The site on this target, a carboxymuconolactone decarboxylase family protein from Hyphomicrobiales, posed a problem of mixed chemistry. Its helices and loops set acidic side chains among arginines and scattered leucines and isoleucines, so an antibody Fv had to accommodate both signs of charge as well as nonpolar surface.

Target sequence: MSDADDRQARGRRTLSEYHGRPGEEVIERLGRISPDFARQLVDYCFGDVYCRPGLDRRSRQVATIAALAALGNAEGQLKWHVRGGLNIGLSREEIVEILMQMAIYGGFPAAVRALIAAQEVFDEIDIGGEEAARQDDA

Starting Fv: VH: QVQLQQSGPELVKPGASVKISCKASGYTFTSRAISWVKQRPGEGPEWIGRIHPRKGKTSSTGKFKDKATLTADKSSNTAYIHLSSLTSEDSAVYFCARPHQVGGLKYWGQGTTLTVSS VL: DIQMTQSPASLSASVGEAVTITCRLSENIDFGLAWYQQKQGKSPQLLVYRASLANEGVPSRFSGSGSGTQFSLKINSLQPEDFGTYYCQHYYKGPWTFGGGTKLEIK

Predicted structure:
Amino acid sequence: MSDADDRQARGRRTLSEYHGRPGEEVIERLGRISPDFARQLVDYCFGDVYCRPGLDRRSRQVATIAALAALGNAEGQLKWHVRGGLNIGLSREEIVEILMQMAIYGGFPAAVRALIAAQEVFDEIDIGGEEAARQDDA
Amino acid sequence: QVQLQQSGPELVKPGASVKISCKASGYTFTSRAISWVKQRPGEGPEWIGRIHPRKGKTSSTGKFKDKATLTADKSSNTAYIHLSSLTSEDSAVYFCARPHQVGGLKYWGQGTTLTVSS
Amino acid sequence: DIQMTQSPASLSASVGEAVTITCRLSENIDFGLAWYQQKQGKSPQLLVYRASLANEGVPSRFSGSGSGTQFSLKINSLQPEDFGTYYCQHYYKGPWTFGGGTKLEIK
């Protein structure tokens, strides 16, 4: 009552801190497809790995953003974790530096794609991101 | 190095208009929105609205929709607030401010005191 | 409309004490809350953004916490320079609003 309950609670809290309601909505959407997969994703990624004491949250996001950028085919996840990085205290400058570095390991096409994706996230935040007030009330 | 420099104090008559400037330096002006905040003496701050200079998109609190017009000049890295039909209720210090990475207003101008007096 | 209640409105404390200021919202704003310090005649200065992240250069004695509808700013071991007025502000959805303020004075 029990390590499994603690794991799920920890995973949900970590997810919320990184991604807020938009992240929770992604997990809810996955849960409508497969409740087991959505729970496993939250528990393992956000409950277990991200909470291990051997690496701090900032360093984990640096590694995550780098890996997704270098893969070159995970743009949706990259954008999700760029926002997550900002939410836990990475700067836009730090994120740009990470992505530029990935030209070395993922090539210029992957790095260019990643930089453009990051700018889209920055623009979304500046115009009306998840925590920014909606500016036009109709 | 990020700096927001506002124009000087204004003393105006009721019914007039005024334009307050906010010159930005130390960052790429078109990369961030600028907010405007009003603060009357002895009161807390009140958010007026914001403008994103890249596309000129604005939003404002409904209270200020007919009072304040926000503009930006990309060639001079300057944001403006135009206040019209001034009354004594408009007497306040007006600040421009730029947000932190995800929100929260990190960089503030020095404030511009507006006095509307007959 | 998001209602925002900041308490207490004023607070007296001695150097070295710890104080807590609270902000309550009428609806869930996730983590979209900031805390500011304002000295008389000066612009507000950002202390905390996204409920708990310290702005650069802010002393570690300042800590924010909370999510959803209830948020706190704690100042451990008050210093002489900490006296002034504190504001919470949400930036979740429009219109963005500030709390009524807490004036922190030397006892």

All structures and outcomes here came from computational prediction, and real binding may differ. Numbering is sequential along each chain. Binder residues are marked VH or VL, and unmarked residues belong to the target. Each round began from the baseline, the best design up to that point.

## Round 1: VH R50Q

VH R50, in CDR-H2, packed against I127 and hydrogen-bonded to the backbone of D126 and I127. The glutamine replacement is worth a look because it left predicted binding about the same. It kept only the bond to D126, suggesting that the arginine's other contacts added little overall. The baseline stood.

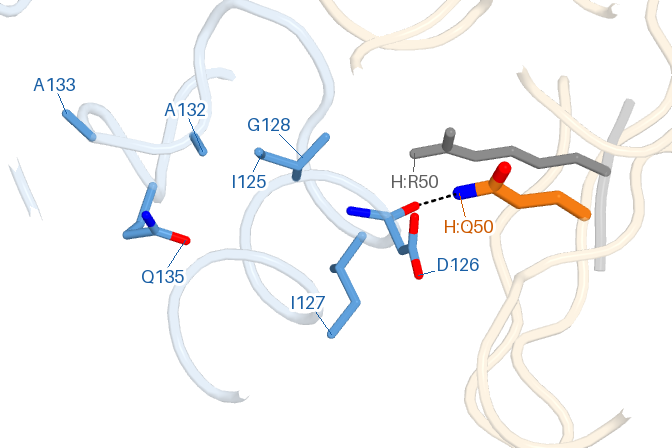
VH R50Q near D126 and I127, with the old side chain gray, the new one orange and target residues blue. These views use one predicted model apiece and draw its polar contacts as dashes; a bond that most other predictions lack is treated as absent in the text.

## Round 2: VL Y91F

VL Y91, in CDR-L3, had no steady contact with the target. In the model, the phenylalanine variant seemed to bind more strongly, and it became the baseline. Its backbone hydrogen-bonded to that of E130, while VH A33 gained contacts with D126 and VH H52 traded packing on D126 for a hydrogen bond to D123. Removing the hydroxyl probably helped indirectly, by letting the loops settle differently.

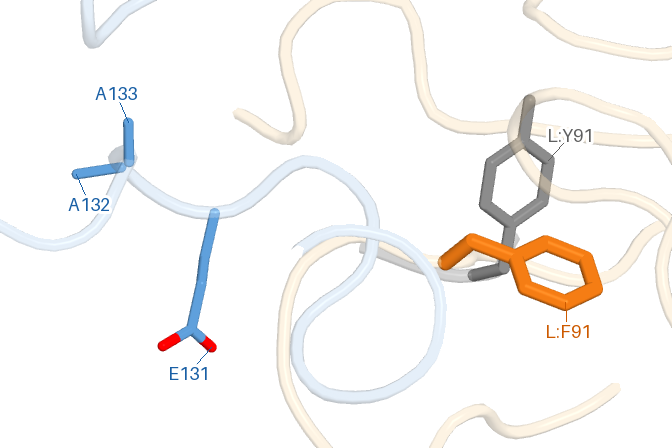
VL Y91F beside E131, A132 and A133.

## Round 3: VL N28A and VL Y92Q

VL N28 had no steady target contact, whereas VL Y92 lay against R21, E130 and E131 and shared a backbone hydrogen bond with E131. Engineered into the baseline, the pair greatly loosened predicted binding and was dropped. The model could no longer place the Fv reliably. Losing the aromatic ring was a plausible cause, but neither replacement was tried alone.

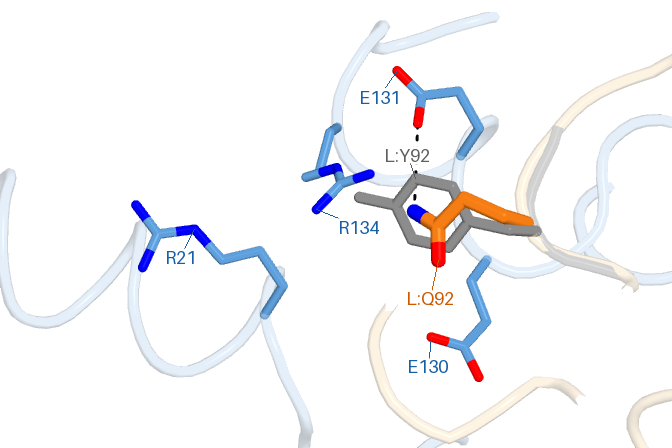
VL Y92Q with R21, E130 and E131.

## Round 4: VH R50F

VH R50 still touched I127 and bonded to the backbone there and at D126. With phenylalanine in its place, predicted binding got better, and the replacement was kept. The ring packed on I127 without those hydrogen bonds, so a nonpolar partner probably suited the isoleucine better than a charged one. VL Y92 also gained a backbone bond to E130, although VH A33 let go of D126.

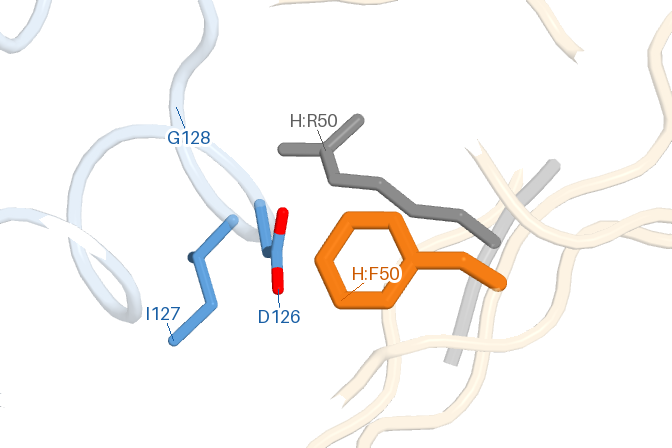
VH R50F next to D126, I127 and G128.

## Round 5: VL F31Y

VL F31, in CDR-L1, rested on S16 and E17. Relative to the baseline, tyrosine seemed to leave predicted complex formation unaffected, and it was not adopted. It covered the same residues, and its hydroxyl apparently found no useful partner.

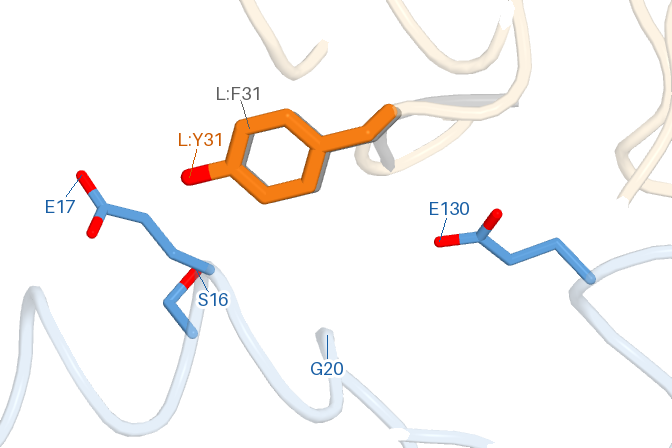
VL F31Y near S16 and E17.

## Round 6: VH Q101N

VH Q101, in CDR-H3, packed on S91 and made hydrogen bonds with R92 involving each partner's backbone. Shortening it to asparagine merits attention because it improved predicted binding, giving a new baseline. The asparagine kept those contacts and added packing on R92. VH R32 switched its salt bridge from D126 to E93, and VH A33 regained D126. The shorter amide may have allowed a closer fit.

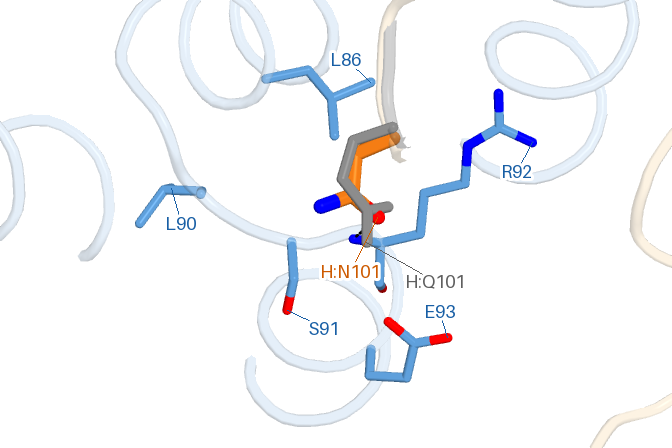
VH Q101N with S91, R92 and E93.

## Round 7: VH H100D

VH H100 only grazed R92. The aspartate variant appeared to bind about as strongly as the baseline in the model, and was set aside. Its backbone hydrogen-bonded to R92, but its negative charge sat near E93, and the two effects may have cancelled.

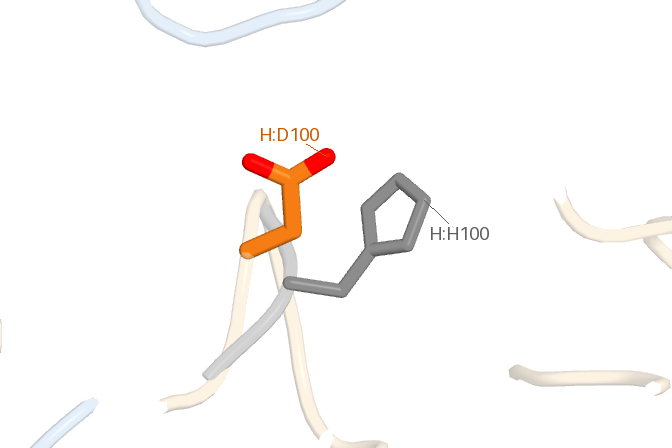
VH H100D, with no target residue close enough to be drawn.

## Round 8: VH H100D and VL D30G

VH H100 again lay at the edge of R92. VL D30 packed on G20 and R21 and bonded to the R21 backbone, with its charge close to E130. Introduced together, the replacements tightened predicted binding, and both were carried forward.

Each new residue made only glancing contact. VH S31 gained a backbone bond to R92 and VH H52 engaged D126, while VL Y92 lost its backbone bonds. Since VH H100D alone had been neutral, the glycine probably made the difference, by itself or in combination, perhaps by removing bulk and repulsion near E130.

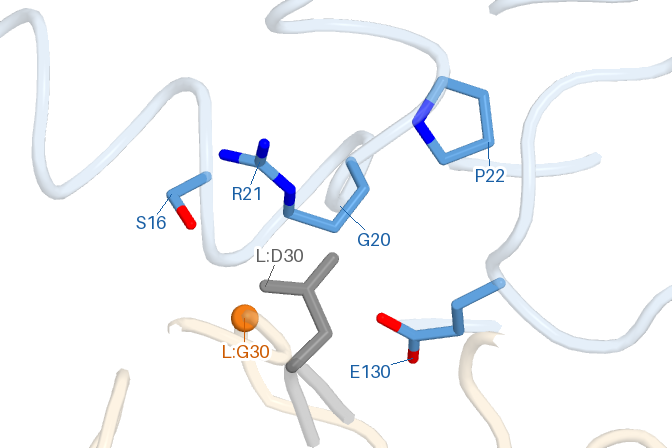
VL D30G near G20, R21 and E130.

## Round 9: VL R50Q

VL R50, in CDR-L2, formed a salt bridge with E130 and hydrogen bonds to N87 and the backbone of S16 and E17. Glutamine seemed to strongly disfavor the modelled complex and was discarded. Only the bond to N87 survived, the Fv shifted, and VL G32 and VL F91 lost their backbone bonds to E130. A shorter, neutral side chain probably could not tie these separate stretches of the target together.

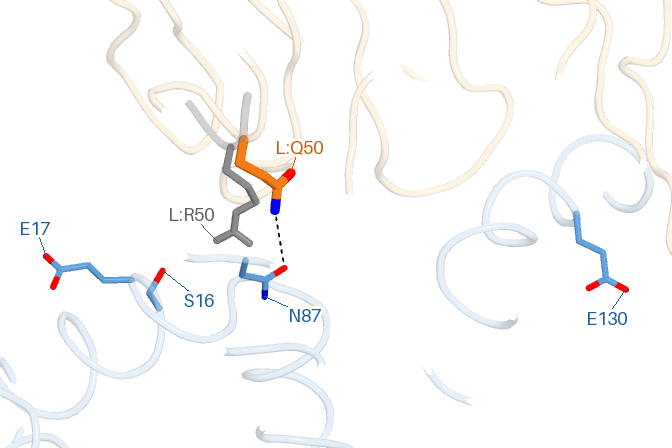
VL R50Q among S16, E17, N87 and E130.

## Round 10: VH R54L

VH R54, in CDR-H2, lay against Q119 and D123, with a hydrogen bond to the first and a salt bridge to the second. The leucine replacement is of interest because it impaired predicted binding, leaving the baseline unchanged. It made no lasting contact, and VH H52 lost its bond to D123. This polar patch likely needed the arginine's reach and charge.

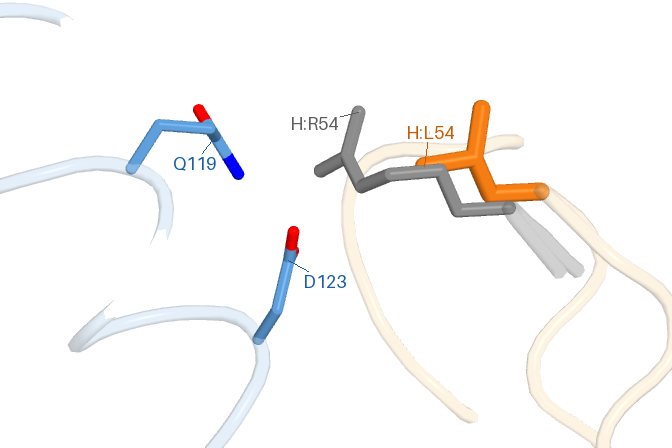
VH R54L with Q119 and D123.

## Round 11: VH F50I and VL G30T

VH F50 packed on I127, and VL G30 brushed S16 and R21. The double variant was predicted to bind far less strongly and was not kept. The isoleucine still met I127, while the threonine touched G20 and hydrogen-bonded to E130 and the R21 backbone. However, VL F31 left S16, VL R50 lost its bond to E17, and VL L53 left I88. The threonine may have displaced its neighbors, though this pairing could not isolate the cause.

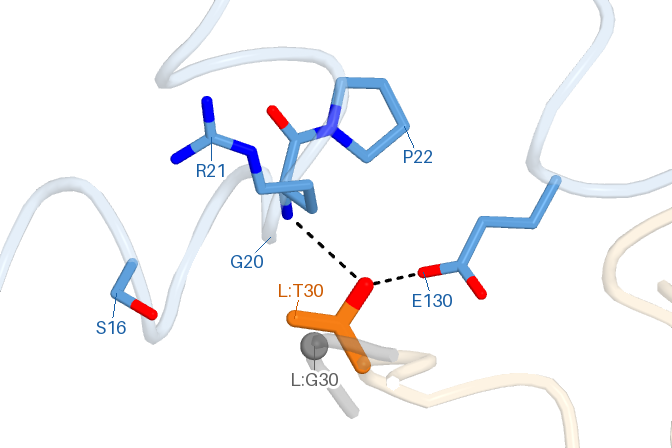
VL G30T beside G20, R21 and E130.

## Round 12: VH F50V

VH F50 had I127 as its partner. Placed in the baseline, valine preserved predicted binding without improving it, so phenylalanine stayed. Valine also packed on I127, suggesting that nonpolar character mattered more than a ring. Its similarity to isoleucine pointed toward VL G30T in the previous round, without settling the matter.

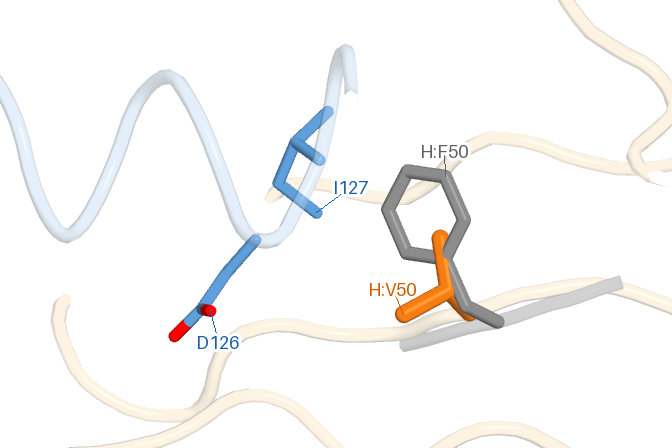
VH F50V near D126 and I127.

## Round 13: VH V102P

VH V102, in CDR-H3, sat against L86 and I125. With proline there, predicted binding got much worse, and the baseline stood. Proline kept that packing, but VH N101 abandoned S91 and R92 for the backbone of L86 and L90. Proline's constrained backbone and lack of an amide hydrogen probably reshaped the loop.

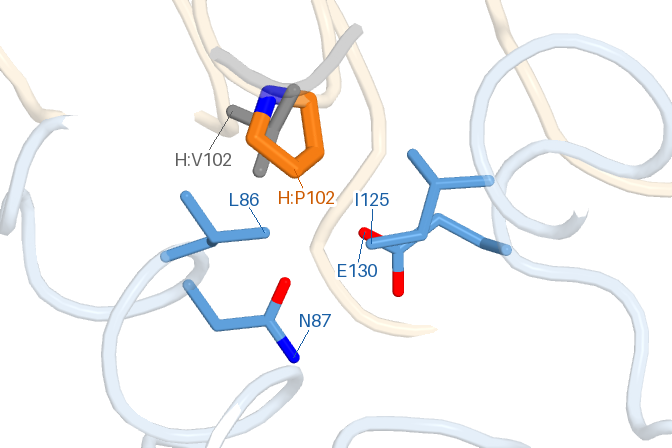
VH V102P with L86 and I125.

## Round 14: VL F31Q and VL R50P

VL F31 covered S16 and E17, while VL R50 linked their backbone to N87 and E130. Relative to the baseline, the pair seemed to heavily disfavor the computed complex and was dropped. Both new residues made only marginal contact, and the Fv moved, bringing VH K57 into a salt bridge with E130. Losing the arginine could have been enough, as round 9 suggested, so the glutamine's share remained unknown.

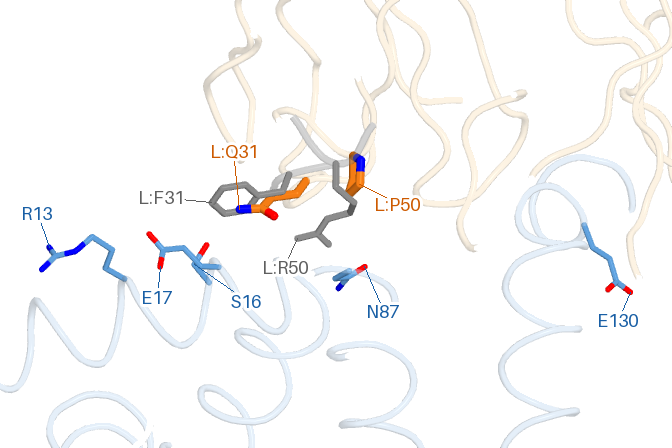
VL R50P and VL F31Q near S16, E17, N87 and E130.

## Round 15: VH R54I

VH R54 still engaged Q119 and D123. The isoleucine replacement is worth examining because it weakened predicted binding, and it was not retained. Like leucine, it found no steady partner, and contacts from VH S31 to R92 and VH V102 to I125 again disappeared. Both results suggested that nonpolar bulk could not substitute for the arginine's polar bonds.

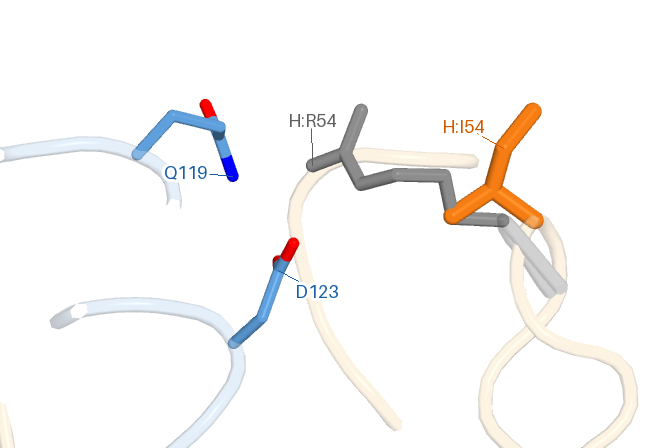
VH R54I with Q119 and D123.

## What the target wants

The best design came from round 8 and carried VH R50F, VH H100D, VH Q101N, VL D30G and VL Y91F. It was predicted to bind far better than the start, with a confidently modelled interface.

Final Fv: VH: QVQLQQSGPELVKPGASVKISCKASGYTFTSRAISWVKQRPGEGPEWIGFIHPRKGKTSSTGKFKDKATLTADKSSNTAYIHLSSLTSEDSAVYFCARPDNVGGLKYWGQGTTLTVSS VL: DIQMTQSPASLSASVGEAVTITCRLSENIGFGLAWYQQKQGKSPQLLVYRASLANEGVPSRFSGSGSGTQFSLKINSLQPEDFGTYYCQHFYKGPWTFGGGTKLEIK

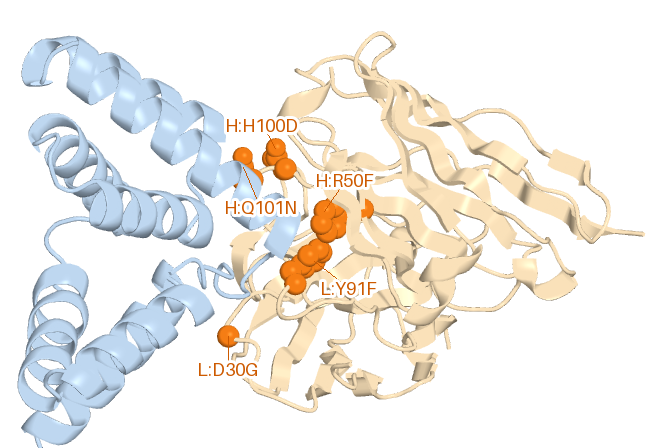
The final complex, with the target pale blue, the binder pale orange and side chains that differ from the start as orange spheres.

The predictions favored arginine at VL 50, spanning S16, E17, N87 and E130, and at VH 54, facing Q119 and D123. They favored a nonpolar side chain at VH 50 against I127, a short amide at VH 101 beside S91 and R92, and valine at VH 102 on L86 and I125. Either phenylalanine or tyrosine served at VL 31, while phenylalanine was preferred at VL 91. Glycine at VL 30 and tyrosine at VL 92 looked worth keeping, though that evidence came from paired replacements.

The predictions argued against removing either of those arginines or putting proline at VH 102, and urged caution with added bulk or negative charge at VL 30. New hydrogen bonds alone were a poor guide, since they also appeared in variants whose neighboring contacts came apart.